Designing a minibinder against YbaB

Target, the DNA-binding protein YbaB from Actinopolymorpha (possibly one domain of it): MSTDEYEKLLKAASSQLEAVQAATAKLGSIEGAGETADGRVRVRVISGAVRALEIDPRAMRMASEDLAAAVLEAIQLATDDANRKMAEIFEMVAPGAGASITGLGDPTKASESPDSIQASIDGIIESLQRGFREGL

Starting binder, 68 residues: MSEAEEFQERFERAVRRLRRAFPPDRSEDARRFAEVVGSLLKFFLHAFENGYLSPDVMERVFDKFERL

In silico complex, binder last:
């Protein structure tokens, strides 16, 4: 391996390390937001748990069944938003793994497609092992 | 102990194994390899702790990293 090829591999490893560390730091700050009833019902979801529900007083004029539906929809939108943000973070670390993230915030639904995550992990490991074996 | 605590102990063992296999004073490459692998495993552990990965996925992750 030439010195130039070796330097490129070291830069790639350093870049991967920085990306993983940045992704790890972002994990703790993910929250999903959802709103319905023209913003009168707002929900925040963190780690699969509803952490905030805000109902504008004017939403209390809705029929109770309509308000309940608006709350349920806002929860789903917040959950979807959190899932999208988490998938983006996984994509930073393991390209292709983001599509395997399902049921985020629900451990029984988290990643029902382990093969996709496994393939992404295998790709990362193979790339790292190839580079470091050649330099070790 | 909980599954989270079990995976935390496996993480700590994997880090110790990496340090023995790729001692940081051996070469800069060995140090960087161990850092990348350890950081990646920590990322998956944190994702599990935040409810984004199932225990089955975590078991497969650790199986891969323990065979490095």
């Amino acid at each position: 391996m030439s010195t130039d090829e070796y330097e490129k591999l070291l830069k790639a490893a350093s870049s991967q390390l920085e990306a993983v560390q940045a992704a790890t730091a972002k994990l703790g700050s993910i929250e999903g937001a959802g709103e319905t009833a023209d913003g009168r019902v707002r929900v925040r979801v963190i780690s699969g748990a509803v952490r905030a529900l805000e109902i504008d007083p004017r939403a209390m004029r809705m029929a109770s069944e309509d308000l309940a539906a608006a709350v349920l929809e806002a929860i789903q939108l917040a959950t979807d938003d959190a899932n999208r943000k988490m998938a983006e973070i996984f994509e930073m670390v393991a390209p292709g793994a983001g599509a395997s993230i399902t049921g985020l915030g629900d451990p029984t639904k988290a990643s029902e497609s382990p093969d996709s995550i496994q393939a992404s992990i295998d790709g990362i490991i193979e790339s790292l092992q190839r580079g470091f074996r050649e330099g070790l | 102990m909980s599954e989270a605590e079990e995976f935390q102990e496996r993480f700590e063992r994997a880090v110790r194994r990496l340090r023995r296999a790729f001692p940081p004073d051996r070469s800069e490459d060995a140090r960087r390899f161990a850092e990348v692998v350890g950081s990646l495993l920590k990322f998956f552990l944190h994702a599990f702790e935040n409810g984004y990965l199932s225990p089955d996925v975590m078991e497969r992750v650790f199986d891969k990293f323990e065979r490095l």

The site was a largely helical, nonpolar surface. The binder's second helix ran from target Y6 and F132, past L17 and V20, to L27 and F90, while its third helix lay along target I121 and I125. All structures, and all gains, losses and neutral effects, were computational estimates rather than measurements.

Each variant was built on and compared with the reference, the best design up to that point. Substituted positions belong to the binder, and the residues they touch belong to the target.

The first variant combined D29L, E35F and F43V. D29 had hydrogen-bonded to Y6 and touched F132, E35 had rested on L17, and F43 had sat among A23, T24, L27, I89, F90 and V93. The combination was predicted to impair binding, and no reliable pose emerged. Shrinking a well-surrounded aromatic ring could have left a cavity, but the three effects could not be separated.

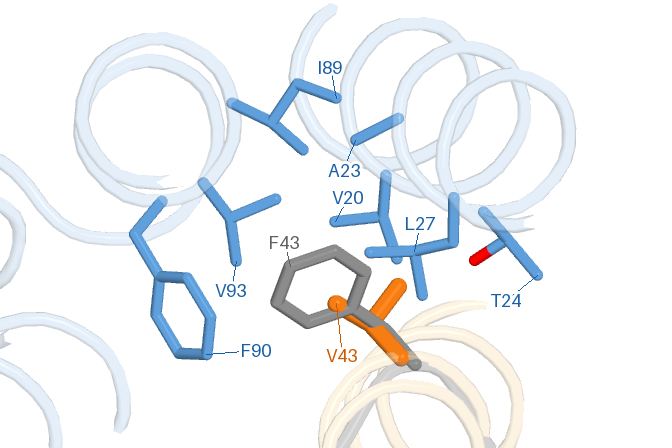
F43V laid onto the earlier pose near target V20, L27, I89 and F90, with the old side chain gray, the new one orange and target residues blue. Each close-up shows one of several predicted models, with close polar atoms joined by dashes; the description keeps to bonds found in a majority of the models.

F65M replaced a ring in the third helix that packed against I125. It was expected to reduce affinity. The variant could not be placed on the target with confidence, so any explanation was tentative: flexible methionine may have supported this helix less well than rigid phenylalanine.

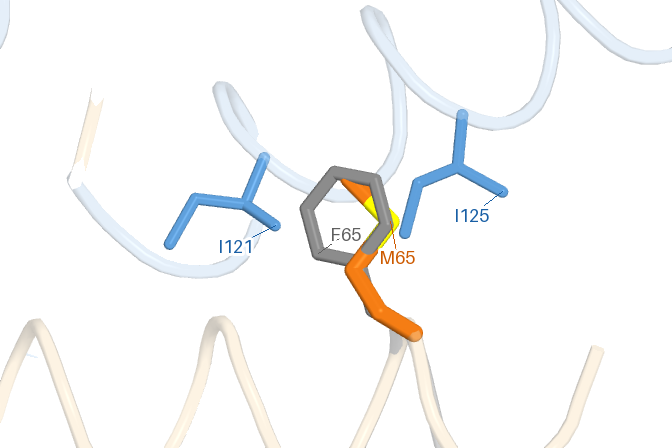
F65M beside target I121 and I125.

G51L added a side chain to a loop position that only grazed G105. The result was a predicted loss, with an uncertain binding geometry. Glycine permits backbone angles that are unfavorable for leucine, and the turn may have depended on them.

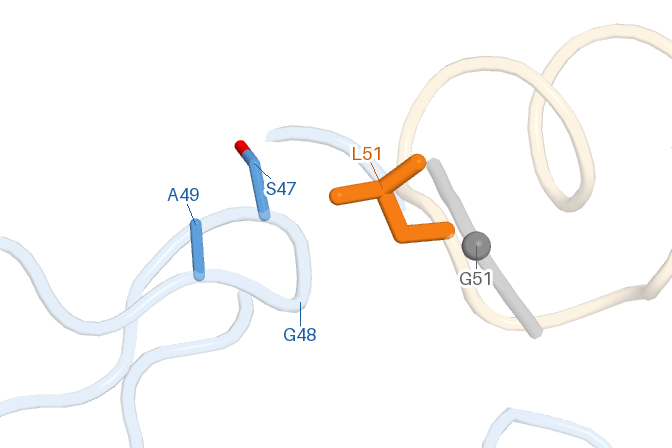
G51L near target S47, G48 and A49.

S39A, F44L and A47F were made together in the second helix. S39 had lightly brushed L17, V20, Q21 and T24, F44 had packed on F90 and I121, and A47 on L27 and F90. This variant was predicted to improve binding greatly and became the reference. F47 reached M86, I89 and I101 as well as the old partners, L44 kept the contacts of F44, and A39 remained peripheral. At the far end, binder S27 gained a hydrogen bond to the target's G135 backbone. Filling a nonpolar hollow with the new ring was a plausible cause, although no substitution was tested alone.

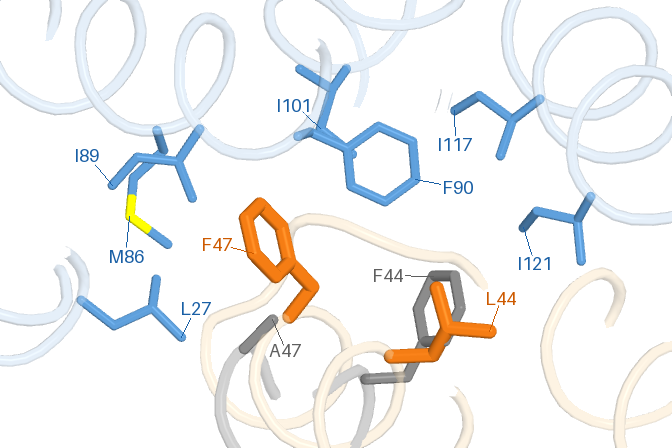
A47F and F44L among target L27, M86, I89, F90, I101 and I121.

Next came R32L, A34L and V37F. In the reference, R32 had made only marginal contact with L10, as had A34 with F132, while V37 packed on L128. Together they were expected to enhance affinity, and all three were carried forward. L32 settled against A13, L34 against F132, and F37 across I125, L128 and Q129. The set probably helped by covering more nonpolar surface, with each member's share unknown.

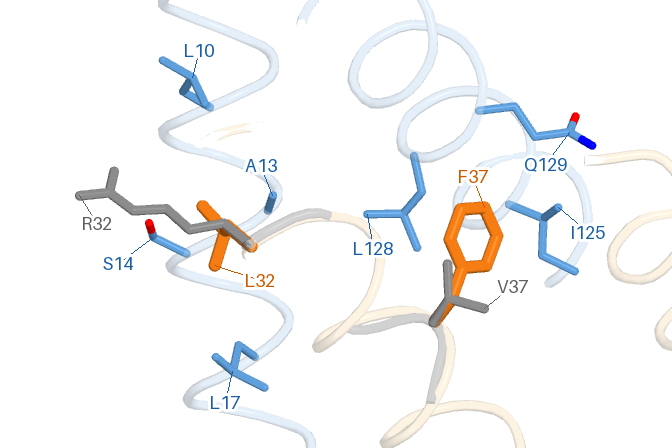
V37F and R32L with target A13, I125, L128 and Q129.

F43Y added a hydroxyl to the ring enclosed by V20, A23, L27, I89, F90 and V93. A large loss was predicted. Y43 held on to F90 alone, and binder K64 lost a salt bridge to target E126. The pocket appeared to accommodate the extra polar group poorly.

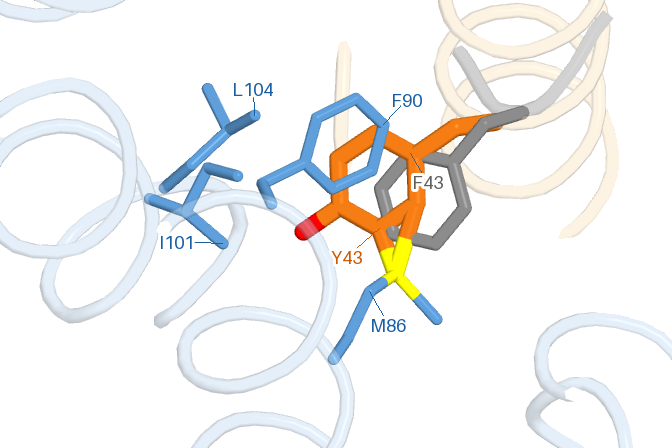
F43Y with the old binder laid onto the new pose, near target M86, F90, I101 and L104.

L40M altered a residue in loose contact with V20, V93, I124, I125 and L128. Predicted binding was essentially unchanged, and the reference stayed. M40 packed on Q16, V20, V93 and I124, but the hydrogen bond from binder S27 and the contact of binder V61 with I125 disappeared. Closer local packing may have been offset elsewhere.

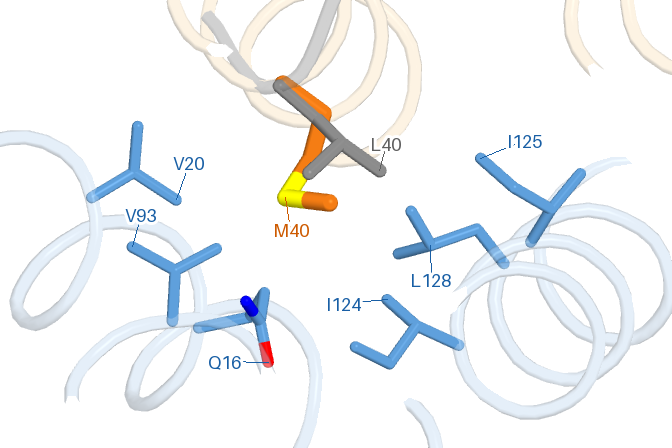
L40M among target Q16, V20, V93 and I124.

L40K put a charged side chain into the same loosely filled space. It was expected to reduce affinity sharply. K40 hydrogen-bonded to Q16 and touched V20 and I124, while binder A30 lost F132 and binder F33 lost L128. Since methionine had been tolerated, the likely problem was the cost of taking a charge out of water, which the hydrogen bond did not repay.

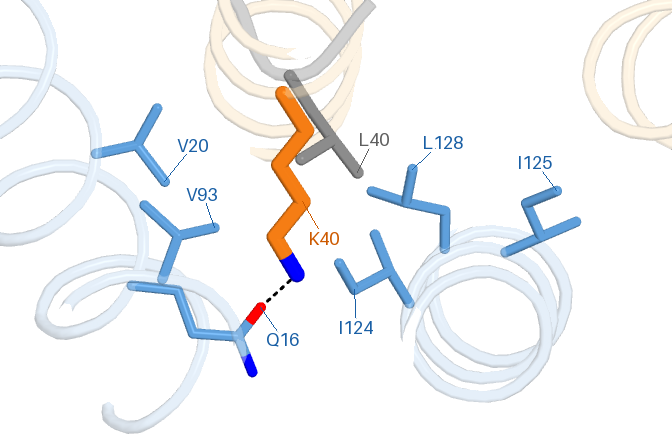
L40K among target Q16, V20, I124 and L128.

V36A trimmed a side chain that lay against A13, Q16, L17 and L128. The variant was predicted to improve binding and took over as the reference. A36 kept L17 and L128, binder L32 gained S14, and binder K64 formed a salt bridge with D122, though some packing elsewhere was lost. Alanine favors helices more than valine does, and its small size may have let the two proteins fit together more easily.

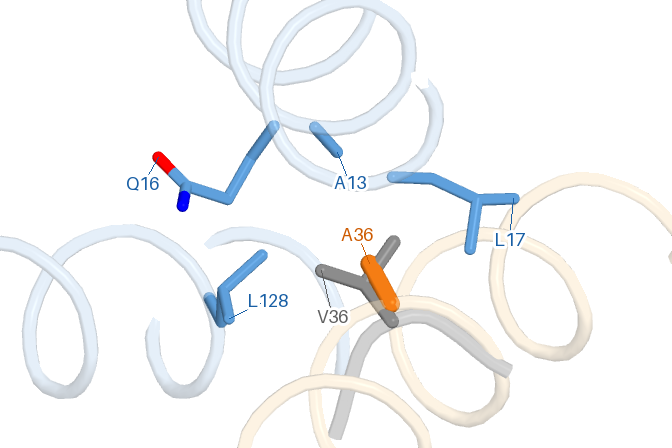
V36A facing target A13, Q16, L17 and L128.

V57T introduced a hydroxyl in the third helix, where valine just reached Q118 and I121. The predicted effect was neutral, so valine was retained. T57 touched the same residues just as faintly, and binder F47 lost its contact with I101. A similarly shaped side chain at the rim apparently mattered little.

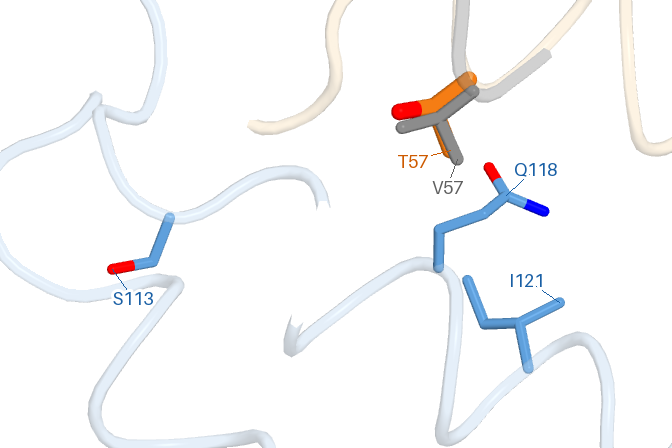
V57T near target S113, Q118 and I121.

Another variant joined E35Y, G51I and S54N. E35 had leaned on L17, G51 had skimmed L104, and S54 had no consistent partner. This set was predicted to impair binding severely and gave no dependable model of the complex. The earlier G51L result made the loss of glycine a suspect, without clearing the other two substitutions.

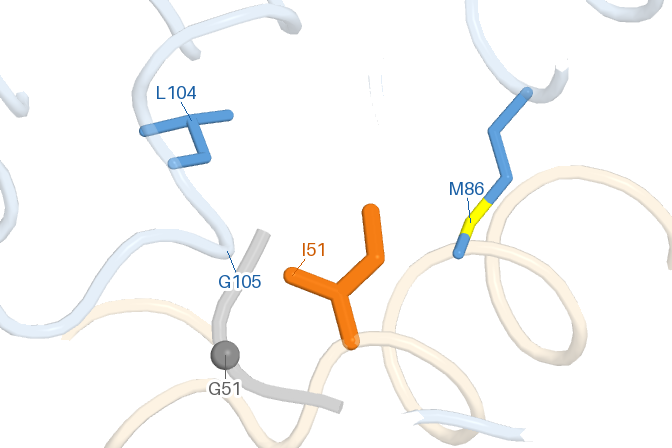
G51I near target M86, L104 and G105.

L34V, A36E and L68V were also tried as a group. L34 had contacted F132, A36 had faced L17 and L128, and L68 had lain on Q129 and F132. The outcome was a large predicted loss, and the binder's position was left unresolved. Glutamate may have been too large and too charged for the space between two leucines, but both valines also shortened side chains that met F132.

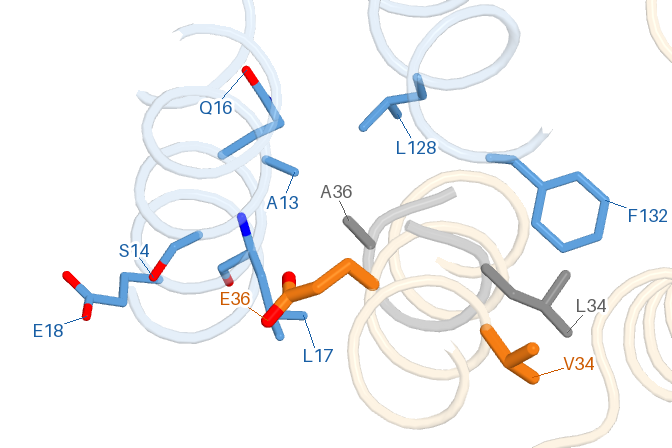
A36E and L34V laid onto the earlier pose, with target A13, L17, L128 and F132.

F43Y was then made in the reference containing A36, where F43 still occupied the pocket of V20, A23, L27, I89, F90 and V93. It was again expected to reduce affinity greatly. This time Y43 kept all those neighbors and hydrogen-bonded to the I89 backbone, while binder A36 lost L17. The contacts hardly explained so large a drop, though an unfavorable burial of the hydroxyl would fit both tyrosine variants.

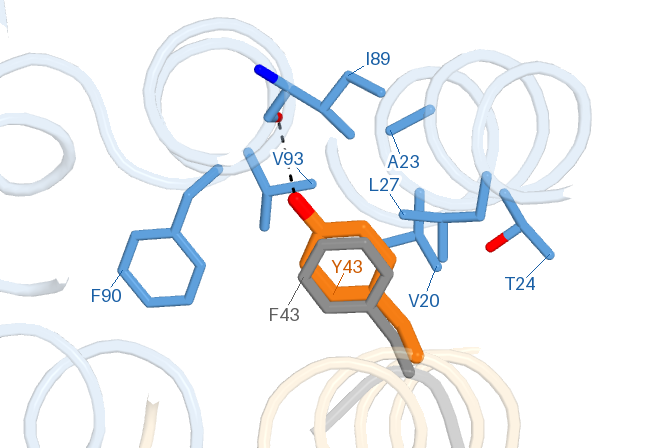
F43Y among target V20, A23, L27, I89, F90 and V93.

F33Y modified the ring surrounded by Y6, L9, L10, A13, L128, G131 and F132. Binding was predicted to be impaired. Y33 formed a hydrogen bond to the L10 backbone but no longer packed on Y6, and the salt bridge from binder K64 to D122 was lost. A helical backbone already has hydrogen-bond partners, so the new bond probably offered little in return for burying a polar group.

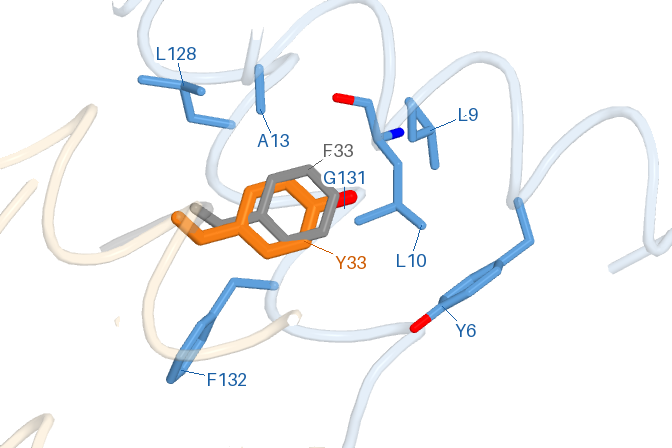
F33Y among target Y6, L9, L10, L128 and F132.

D29L, now on its own, replaced an aspartate that hydrogen-bonded to Y6 and packed on Y6 and L10. It brought a predicted loss. L29 spread over M1, Y6, L9, L10 and G135, but the hydrogen bond was gone, and binder F33 lost Y6 and L10. Leucine seemed to compete with that ring for surface it already covered.

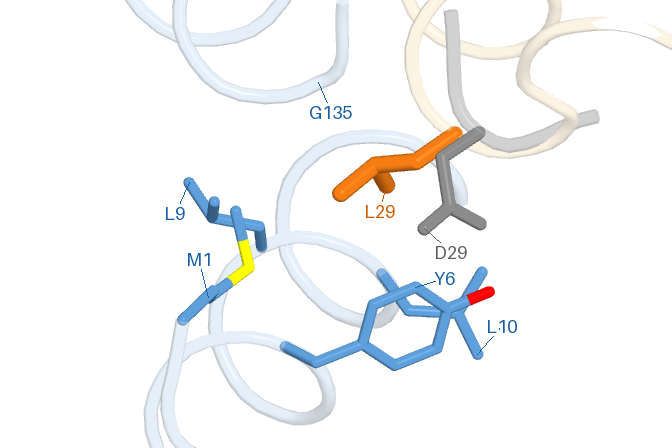
D29L beside target M1, Y6, L9, L10 and G135.

L68V alone shortened the binder's C-terminal residue, which rested on Q129 and F132. This was expected to reduce affinity. V68 made no lasting contact with the target, and binder A30, A36 and F47 each lost some packing. Valine was probably too short to hold this end against the target helix.

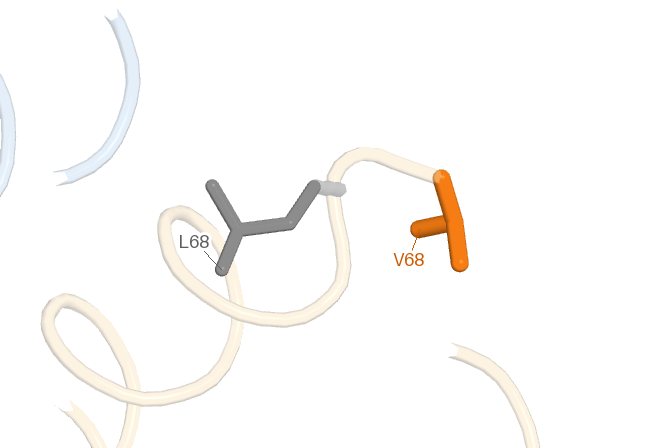
L68V with the old binder laid onto the new pose and no target residue close enough to be drawn.

A30I enlarged a second-helix residue that touched F132. It produced a predicted gain and was kept. I30 extended from F132 to G135 and L136, although binder S27 lost its hydrogen bond and binder F33 its contact with L128. Covering the nonpolar end of the target helix evidently outweighed those losses in the model.

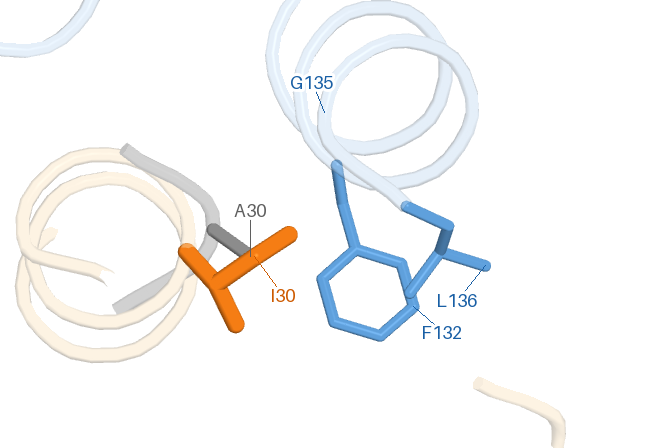
A30I against target F132, G135 and L136.

That variant was the best overall. It carried A30I, R32L, A34L, V36A, V37F, S39A, F44L and A47F, had a confidently modelled interface, and was predicted to bind far better than the starting design.

Final binder: MSEAEEFQERFERAVRRLRRAFPPDRSEDIRLFLEAFGALLKFLLHFFENGYLSPDVMERVFDKFERL

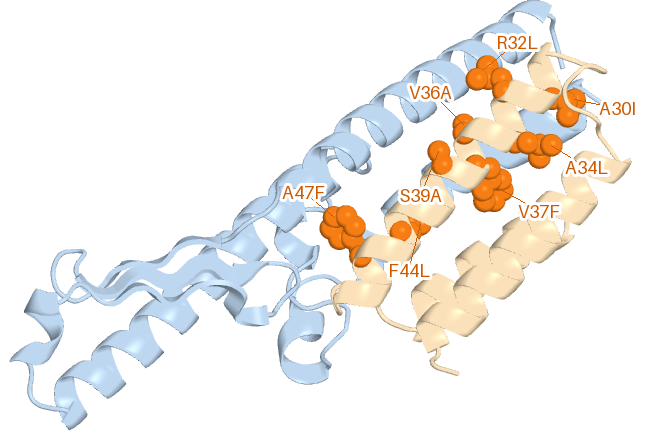
The final complex, with the target pale blue, the binder pale orange and side chains that differ from the start shown as orange spheres.

The predictions favored a long nonpolar face on the binder's second helix, with phenylalanine at 43 in the pocket lined by target V20, L27, I89 and F90, and at 33 between target L10 and F132. They also favored F47 with A39 and L44, and F37 with L32 and L34, although these were supported only as sets. Around target F132, isoleucine was preferred to alanine at binder position 30, and leucine to valine at 68. Position 36 did best with small alanine, 40 accepted leucine or methionine, and 57 tolerated threonine. D29, with its hydrogen bond to target Y6, was worth keeping, as were G51 and F65.

The predictions argued against hydroxyls on the buried rings at 33 and 43, a positive charge at 40, and bulky side chains in place of the loop glycine. New hydrogen bonds within nonpolar pockets did not compensate for the polar groups that made them.